# Minibinder edits against ATG10

The target is the ubiquitin-like-conjugating enzyme ATG10 from Acrididae.

Target sequence: MAGTITWEYFLKCTDELLGISDIINDGWIGRGSKNIAGSYYIAKTAKRSCMIVKESNEAADYLEDEKLASYETDNESISTATRGKASEWEYHVLYSISYSVPVLYFNACFSDGSLFSLEQLWQLLSDNFKGALEPQKWSVLTQQEHPVLGRPFFQLHPCRTAKFLEMFEDSSTNLLITWLSSVGPLVGLELSLKYNLPRQHDDYPVTDS

Starting binder sequence: GAAAEAALEREAFESLLPLARRVLKKNFPDSYEEKLEEFKRENDRSAAEEGVNPSNPAFAFKILYYYILRLIDEQEQ

Folding the sequences together gives this model.
Amino acid sequence: MAGTITWEYFLKCTDELLGISDIINDGWIGRGSKNIAGSYYIAKTAKRSCMIVKESNEAADYLEDEKLASYETDNESISTATRGKASEWEYHVLYSISYSVPVLYFNACFSDGSLFSLEQLWQLLSDNFKGALEPQKWSVLTQQEHPVLGRPFFQLHPCRTAKFLEMFEDSSTNLLITWLSSVGPLVGLELSLKYNLPRQHDDYPVTDS
Amino acid sequence: GAAAEAALEREAFESLLPLARRVLKKNFPDSYEEKLEEFKRENDRSAAEEGVNPSNPAFAFKILYYYILRLIDEQEQ
């Protein structure tokens, strides 16, 4: 099927990604078993600033803020912003046996360790889904059981991944890096520019191509 | 350092347009020049709206990928 990759190609791609990661020291690691198809993944954690307000006690927070509303000060804005600032994100890249493409699983939690809900994730990420993805935004983010860890993760649904990879087939030396560079930013994962430095003789256009 | 990052940034951006051209030529051989120019216009417009340098390669890669996703949606209509 056009735009799919083999398990063996996925493993080659992850080895190349980890090789670059080791050089730049940005924290990608391999987990699981390469001997069982679908059972190996690469993982990274990242800290993010976010502006998500936890929904609990909204009414109580409203009442407390009335005393300070008369000042029209930056304190109210700053206090609100800092209450939802810190989050920790965990990103796992797996191979989907059923789709024959890479799949991005992830979770995020607040500083107190509680996990984000799907609604809270959408609240944070909606600007990243403007344009082509907006009409189907709920179908893009799903909650699924992690195939190796057996616990709930969010995933970017892989239904469009083969079509995307087909566009890049003979133009990219590592389709996993290309794919991850494209979808990662939707959920706050940005690869270093060093992953996207193609080799010069491989990347220059050729007139007969 | 900052100087090394700026050099890598420029090198990454200079590699982006040949990649975009290859992808578009393969997939849209009859219209790839028009589509490449459309991508450039969208990148310039989006960069101006966000106050970003249009030659910033992280930004430009993001715009390229979103542009490609839009083309895929248009073909599936």

All structures and effects on binding described here came from computational prediction, not from experiments.

## The hydrophobic face and its edges

Round 1 changed the binder from E to R at position 11 and from I to A at position 68. E11, in the first helix, had rested against target L197, while I68, in the third, had contacted target F164, M167 and F168. The pair was predicted to be helpful, and this design became the current lead. R11 only grazed L197, and A68 kept F164 and M167. Elsewhere, binder L19 reached target S172, and binder K26 and D73 formed salt bridges with target E169 and K137, respectively. A smaller residue at 68 may have let the helices settle more closely, but neither edit was tested alone.

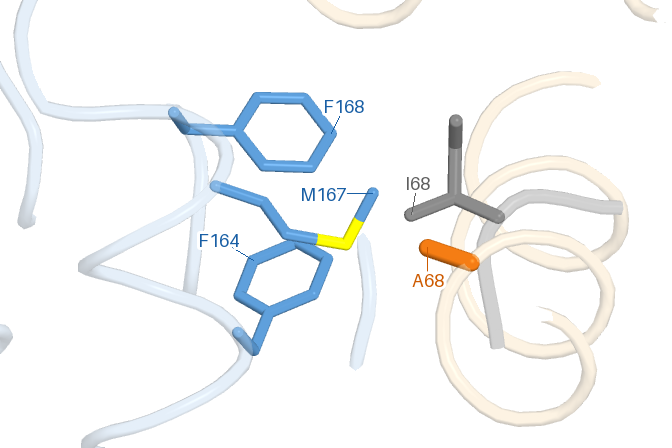
I to A at binder position 68 beside target F164, M167 and F168, with the old side chain gray, the new one orange and target residues blue. These views use one predicted model apiece and draw its polar contacts as dashes; the description keeps to bonds found in a majority of the models.

Round 2 tried I to V at position 63, a third-helix residue that only brushed target L133. The edit was predicted to be harmless but no improvement, so the current lead stayed. V63 was equally peripheral, which probably explains why losing a methyl group mattered little.

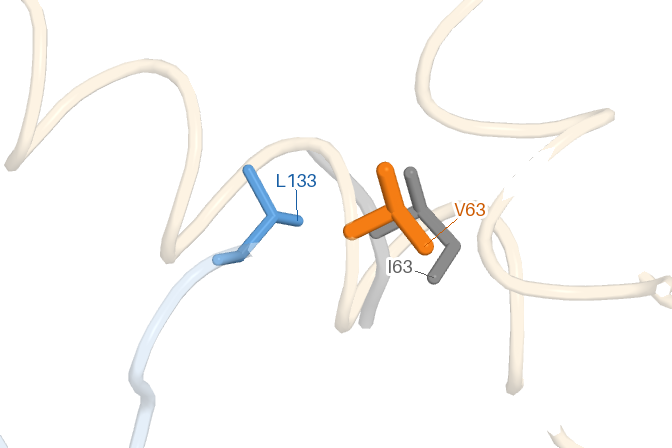
I to V at binder position 63, with target L133.

In round 3, the edit was V to H at position 23, where the first helix lay against target M167 and F168. Its predicted effect was strongly negative. H23 kept M167 and hydrogen-bonded to its backbone, but lost F168. Binder R22 also lost its hydrogen bond to the backbone of target S171, and the L19–S172 and K26–E169 contacts disappeared. A larger, polar ring probably fitted this greasy spot poorly and disturbed its neighbors.

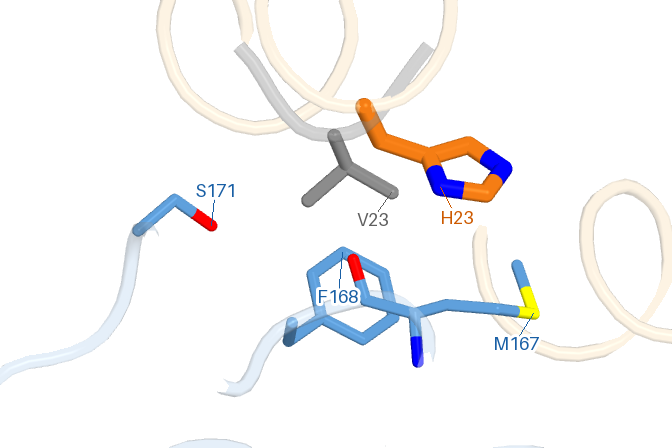
V to H at binder position 23, with target M167, F168 and S171.

## Charged side chains around the rim

Round 4 substituted R to V at position 45, in the second helix, where the arginine had made only glancing contact with target A132. This was predicted to be very harmful, and the variant could not be placed reliably on the target. So slight a contact does not explain the result. Valine's low helix propensity may have affected the binder's own fold.

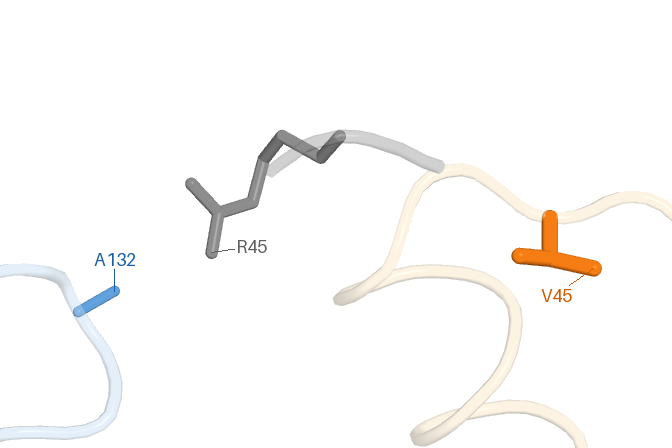
R to V at binder position 45 near target A132, with the variant laid onto the earlier design's pose.

Round 5 reversed a charge near the end of the third helix, with E to R at position 76. The glutamate had formed salt bridges with target R160 and K163. The predicted effect was negative. R76 found no lasting partner, and the bridge from binder D73 to target K137 was lost too. The basic patch on the target probably repelled the new positive charge.

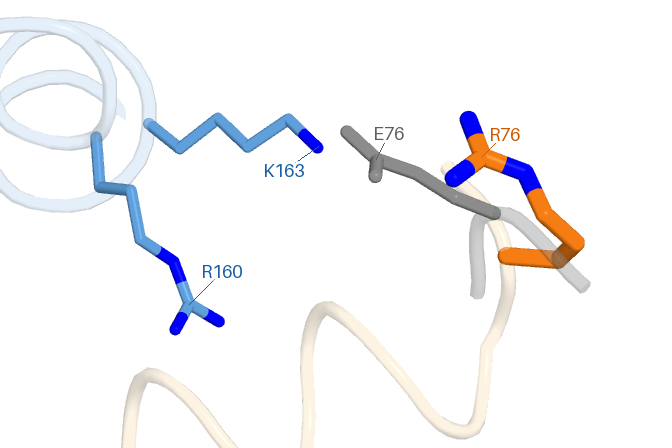
E to R at binder position 76, with target R160 and K163.

Round 6 combined R to N at position 22 with R to W at position 45. R22 had leaned on target S171 and hydrogen-bonded to its backbone, while R45 had skimmed target A132. Together the edits were predicted to be severely harmful, and no dependable binding arrangement emerged. Asparagine may have been too short to reach S171, but R45 had already proved sensitive to replacement, so either edit could have been responsible.

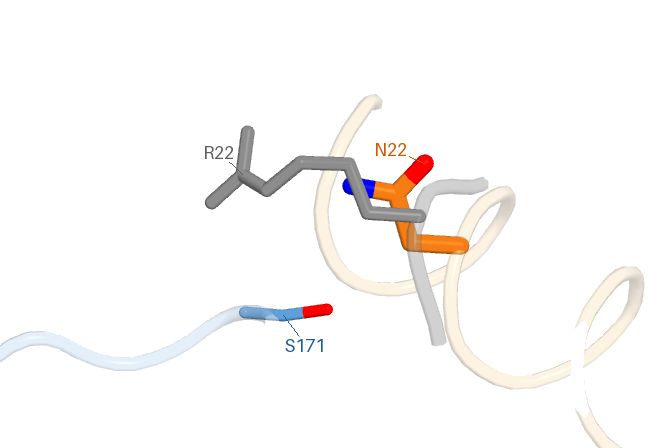
R to N at binder position 22, with target S171.

## The middle of the third helix

Round 7 made the edit Y to L at position 66. The tyrosine had hydrogen-bonded to the backbone of target N128 and contacted target L133, P135 and L186. Leucine was predicted to be helpful, and it joined the current lead. L66 touched N128 and L186 only lightly, but binder K62 now hydrogen-bonded to N128, and binder F61 met target S182. Binder L19, L69 and D73 lost target S172, W138 and K137, respectively. Removing the bulky ring may have let the helix seat better, even though the residue itself touched less.

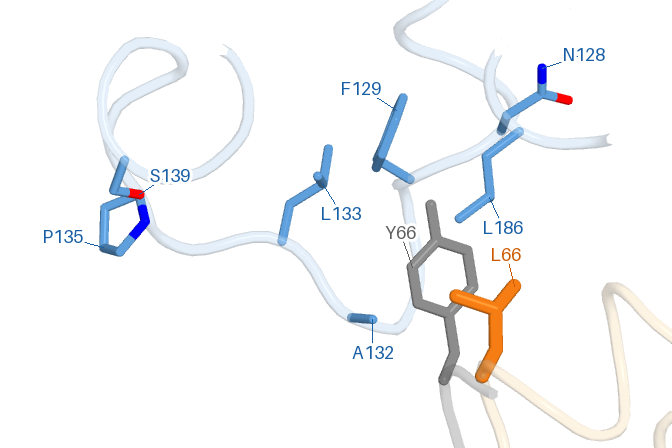
Y to L at binder position 66, with surrounding target residues including N128, L133, P135 and L186.

Round 8 paired S to A at position 46 with A to S at position 58. S46, in the second helix, had no consistent target contact, and A58, early in the third, sat against target E190. The predicted effect was neutral, and neither edit was kept. A46 stayed clear of the target and S58 remained against E190, while binder L8 lost target L197. Both swaps were probably too modest to matter.

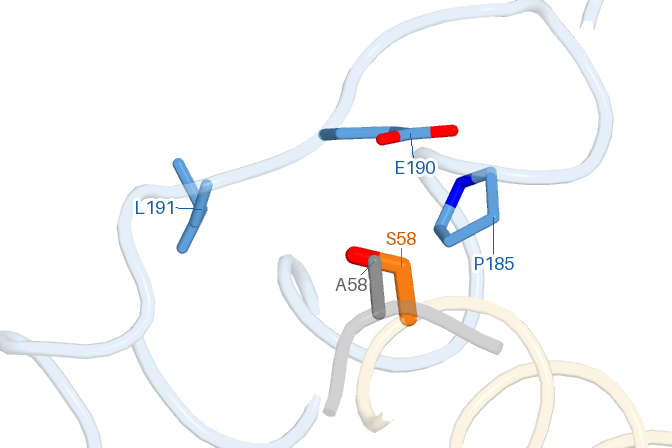
A to S at binder position 58, with target P185, E190 and L191.

Round 9 tested A to S at position 58 alone, again beside target E190. It was predicted to be harmless, without displacing the current lead. Serine preserved the contact, and binder K26 picked up target D170. The added hydroxyl made no evident hydrogen bond to the target, suggesting that either small residue sufficed.

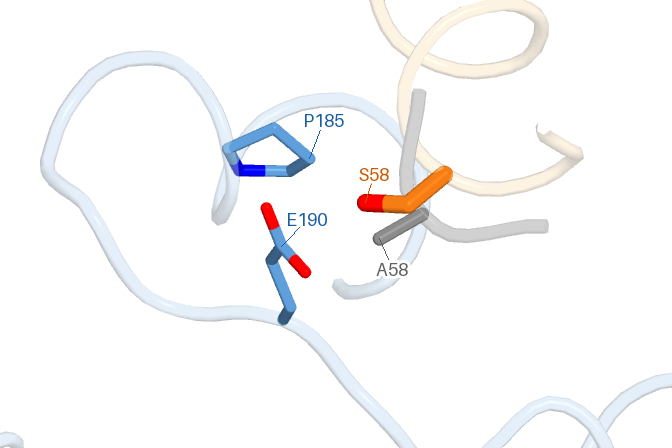
A to S at binder position 58, with target P185 and E190.

## Around target F168 and the adjoining loop

Round 10 introduced L to F at position 19 and L to M at position 66. L19 had nestled against target F168 and S171, while L66 had grazed target N128 and L186. The combination was predicted to be highly harmful. F19 extended its contacts to target S172 and T178, and M66 lay against target A132 and L186, but binder R22 lost its hydrogen bond to S171. The larger ring may have crowded that loop, although the methionine could also have contributed.

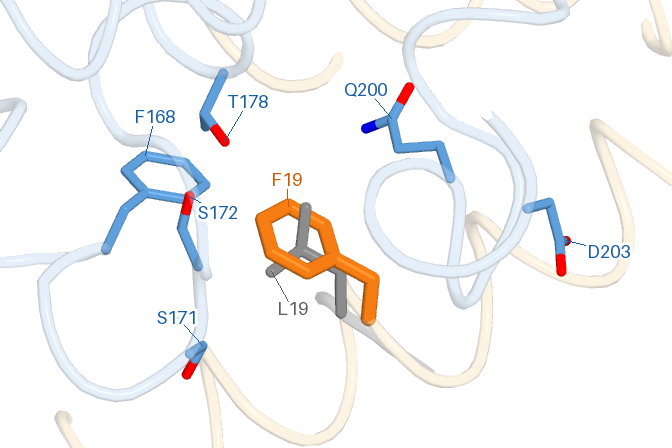
L to F at binder position 19, with nearby target residues including F168, S171, S172 and T178.

The edits in round 11 were Y to H at position 65 and A to L at position 68. Y65 had sat among target F164, S182, V183 and L186, with A68 against target F164 and M167. A large negative effect was predicted. H65 kept the same neighbors, and L68 added target F168 while binder L64 lost it. Histidine may have been too polar for this largely hydrophobic site, or leucine may have restored the bulk removed in round 1. The pairing left these explanations unresolved.

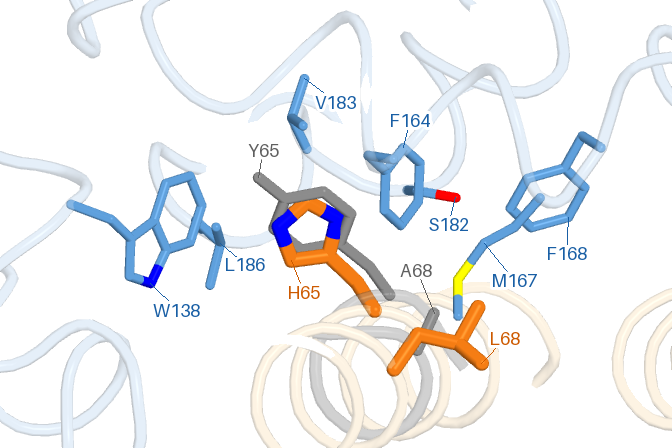
Y to H at binder position 65 and A to L at position 68, with target residues including F164, M167, F168 and L186.

Round 12 exchanged K to R at position 26, in the first helix. The lysine had hydrogen-bonded to the backbone of target E166 and formed a salt bridge with target E169. Arginine was predicted to be harmless, with no real gain, and was not adopted. It bonded to the backbone of E169 and bridged to target D170 instead. This acidic stretch seemed to offer partners for either long, positive side chain.

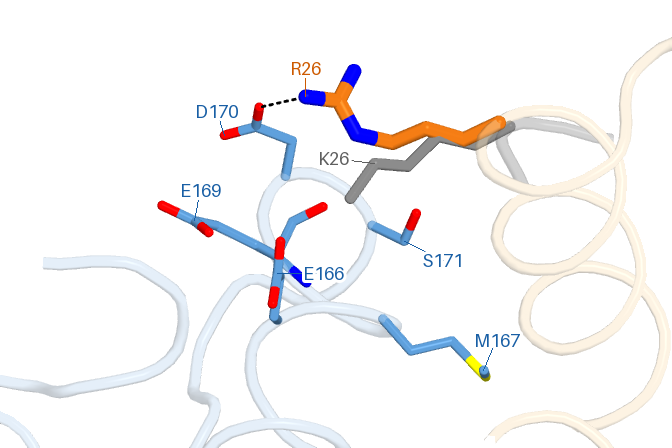
K to R at binder position 26, with target residues including E166, E169 and D170.

## Along the length of the third helix

Round 13 brought together P to L at position 57 and A to S at position 58. At the start of the helix, P57 had touched target L193 and A58 had touched target E190. The predicted effect was positive, and both edits entered the current lead. L57 kept L193 and also reached target N196, while S58 stayed against E190. Because serine alone had been neutral, leucine was the likelier source of the gain, perhaps by covering more of the surface around L193.

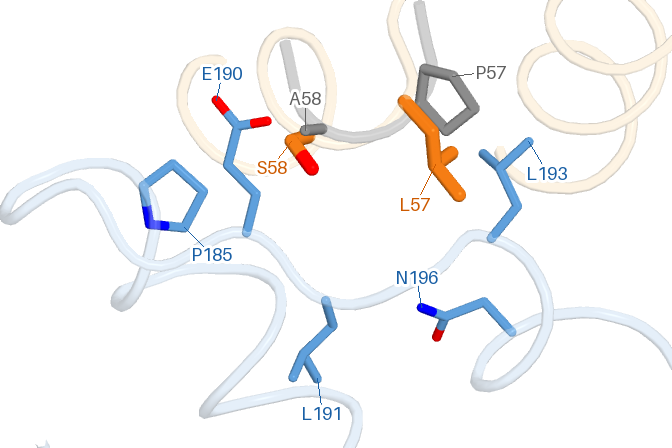
P to L at binder position 57 and A to S at position 58, with target residues including E190, L193 and N196.

Round 14 applied R to K at position 22 and Y to G at position 65. R22 had hydrogen-bonded to the backbone of target S171, and Y65 had occupied the site formed by target F164, S182, V183 and L186. These edits were predicted to be very harmful. The binder shifted on the target, K22 held no stable contact, and G65 scarcely reached S182 and L186. Binder A12 and L69 also lost target L193 and R160, respectively. Glycine probably left a cavity and loosened the helix, though the lost hydrogen bond may have shared the blame.

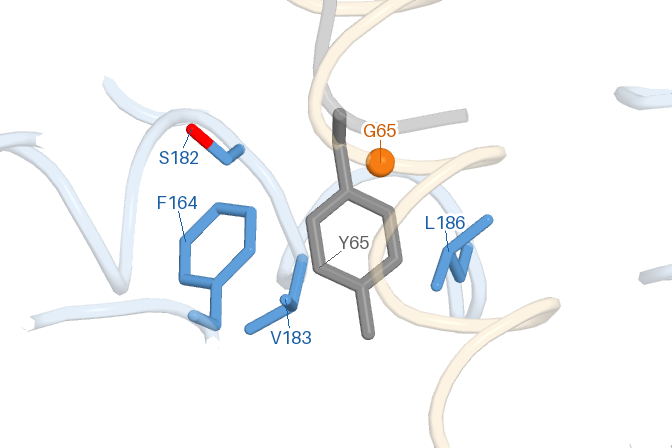
Y to G at binder position 65, with target F164, S182, V183 and L186.

Round 15 involved L to V at position 66 and D to E at position 73. In the current lead, L66 rested on target L133, and D73 formed a salt bridge with target R160. The predicted effect was sharply negative, leaving no trustworthy placement from which to read contacts. Valine is shorter than leucine and less suited to a helix, and glutamate moves the charge farther out, but their separate effects were unknown.

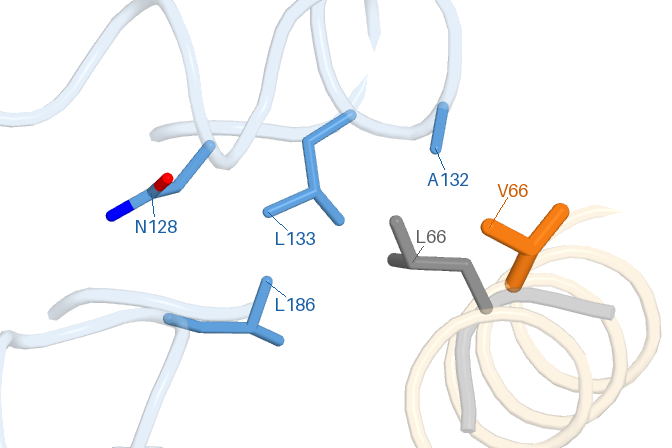
L to V at binder position 66, with target N128, A132, L133 and L186.

## What ATG10 wants from a binder

The best design came from round 13 and was predicted to bind far better than the start, with a confidently modelled interface. It carried R11, L57, S58, L66 and A68.

Final binder sequence: GAAAEAALERRAFESLLPLARRVLKKNFPDSYEEKLEEFKRENDRSAAEEGVNPSNLSFAFKILYLYALRLIDEQEQ

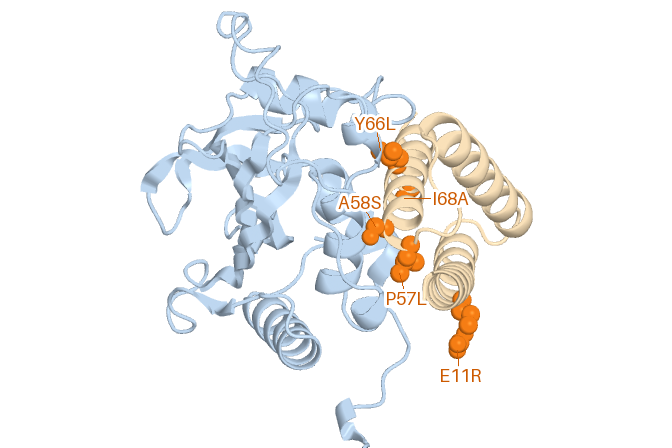
The whole final complex, with the target pale blue, the binder pale orange and side chains that differ from the start as orange spheres.

The predictions favored a closely fitted hydrophobic core. Binder L19, V23, L64, A68 and I72 covered target F164, M167 and F168, while the ring of binder Y65 lay between target F164 and L186. On the flanks, they preferred leucine at binder position 66, by target L133, and probably at position 57, by target L193.

Around that core, they favored an acidic residue at binder position 76, which faced target R160 and K163 alongside D73, and accepted lysine or arginine at position 26, by target E169 and D170. Binder R22 looked worth keeping, since its bond to target S171 vanished in several poor variants. So did R45, despite its minimal contact.

The clearest things to avoid in the predictions were histidine at binder position 23, valine at 45 and positive charge at 76. Evidence from paired edits also cautioned against extra bulk at 19 or 68, replacing Y65, methionine or valine at 66, and glutamate at 73. Additional contacts alone did not reliably improve predicted binding.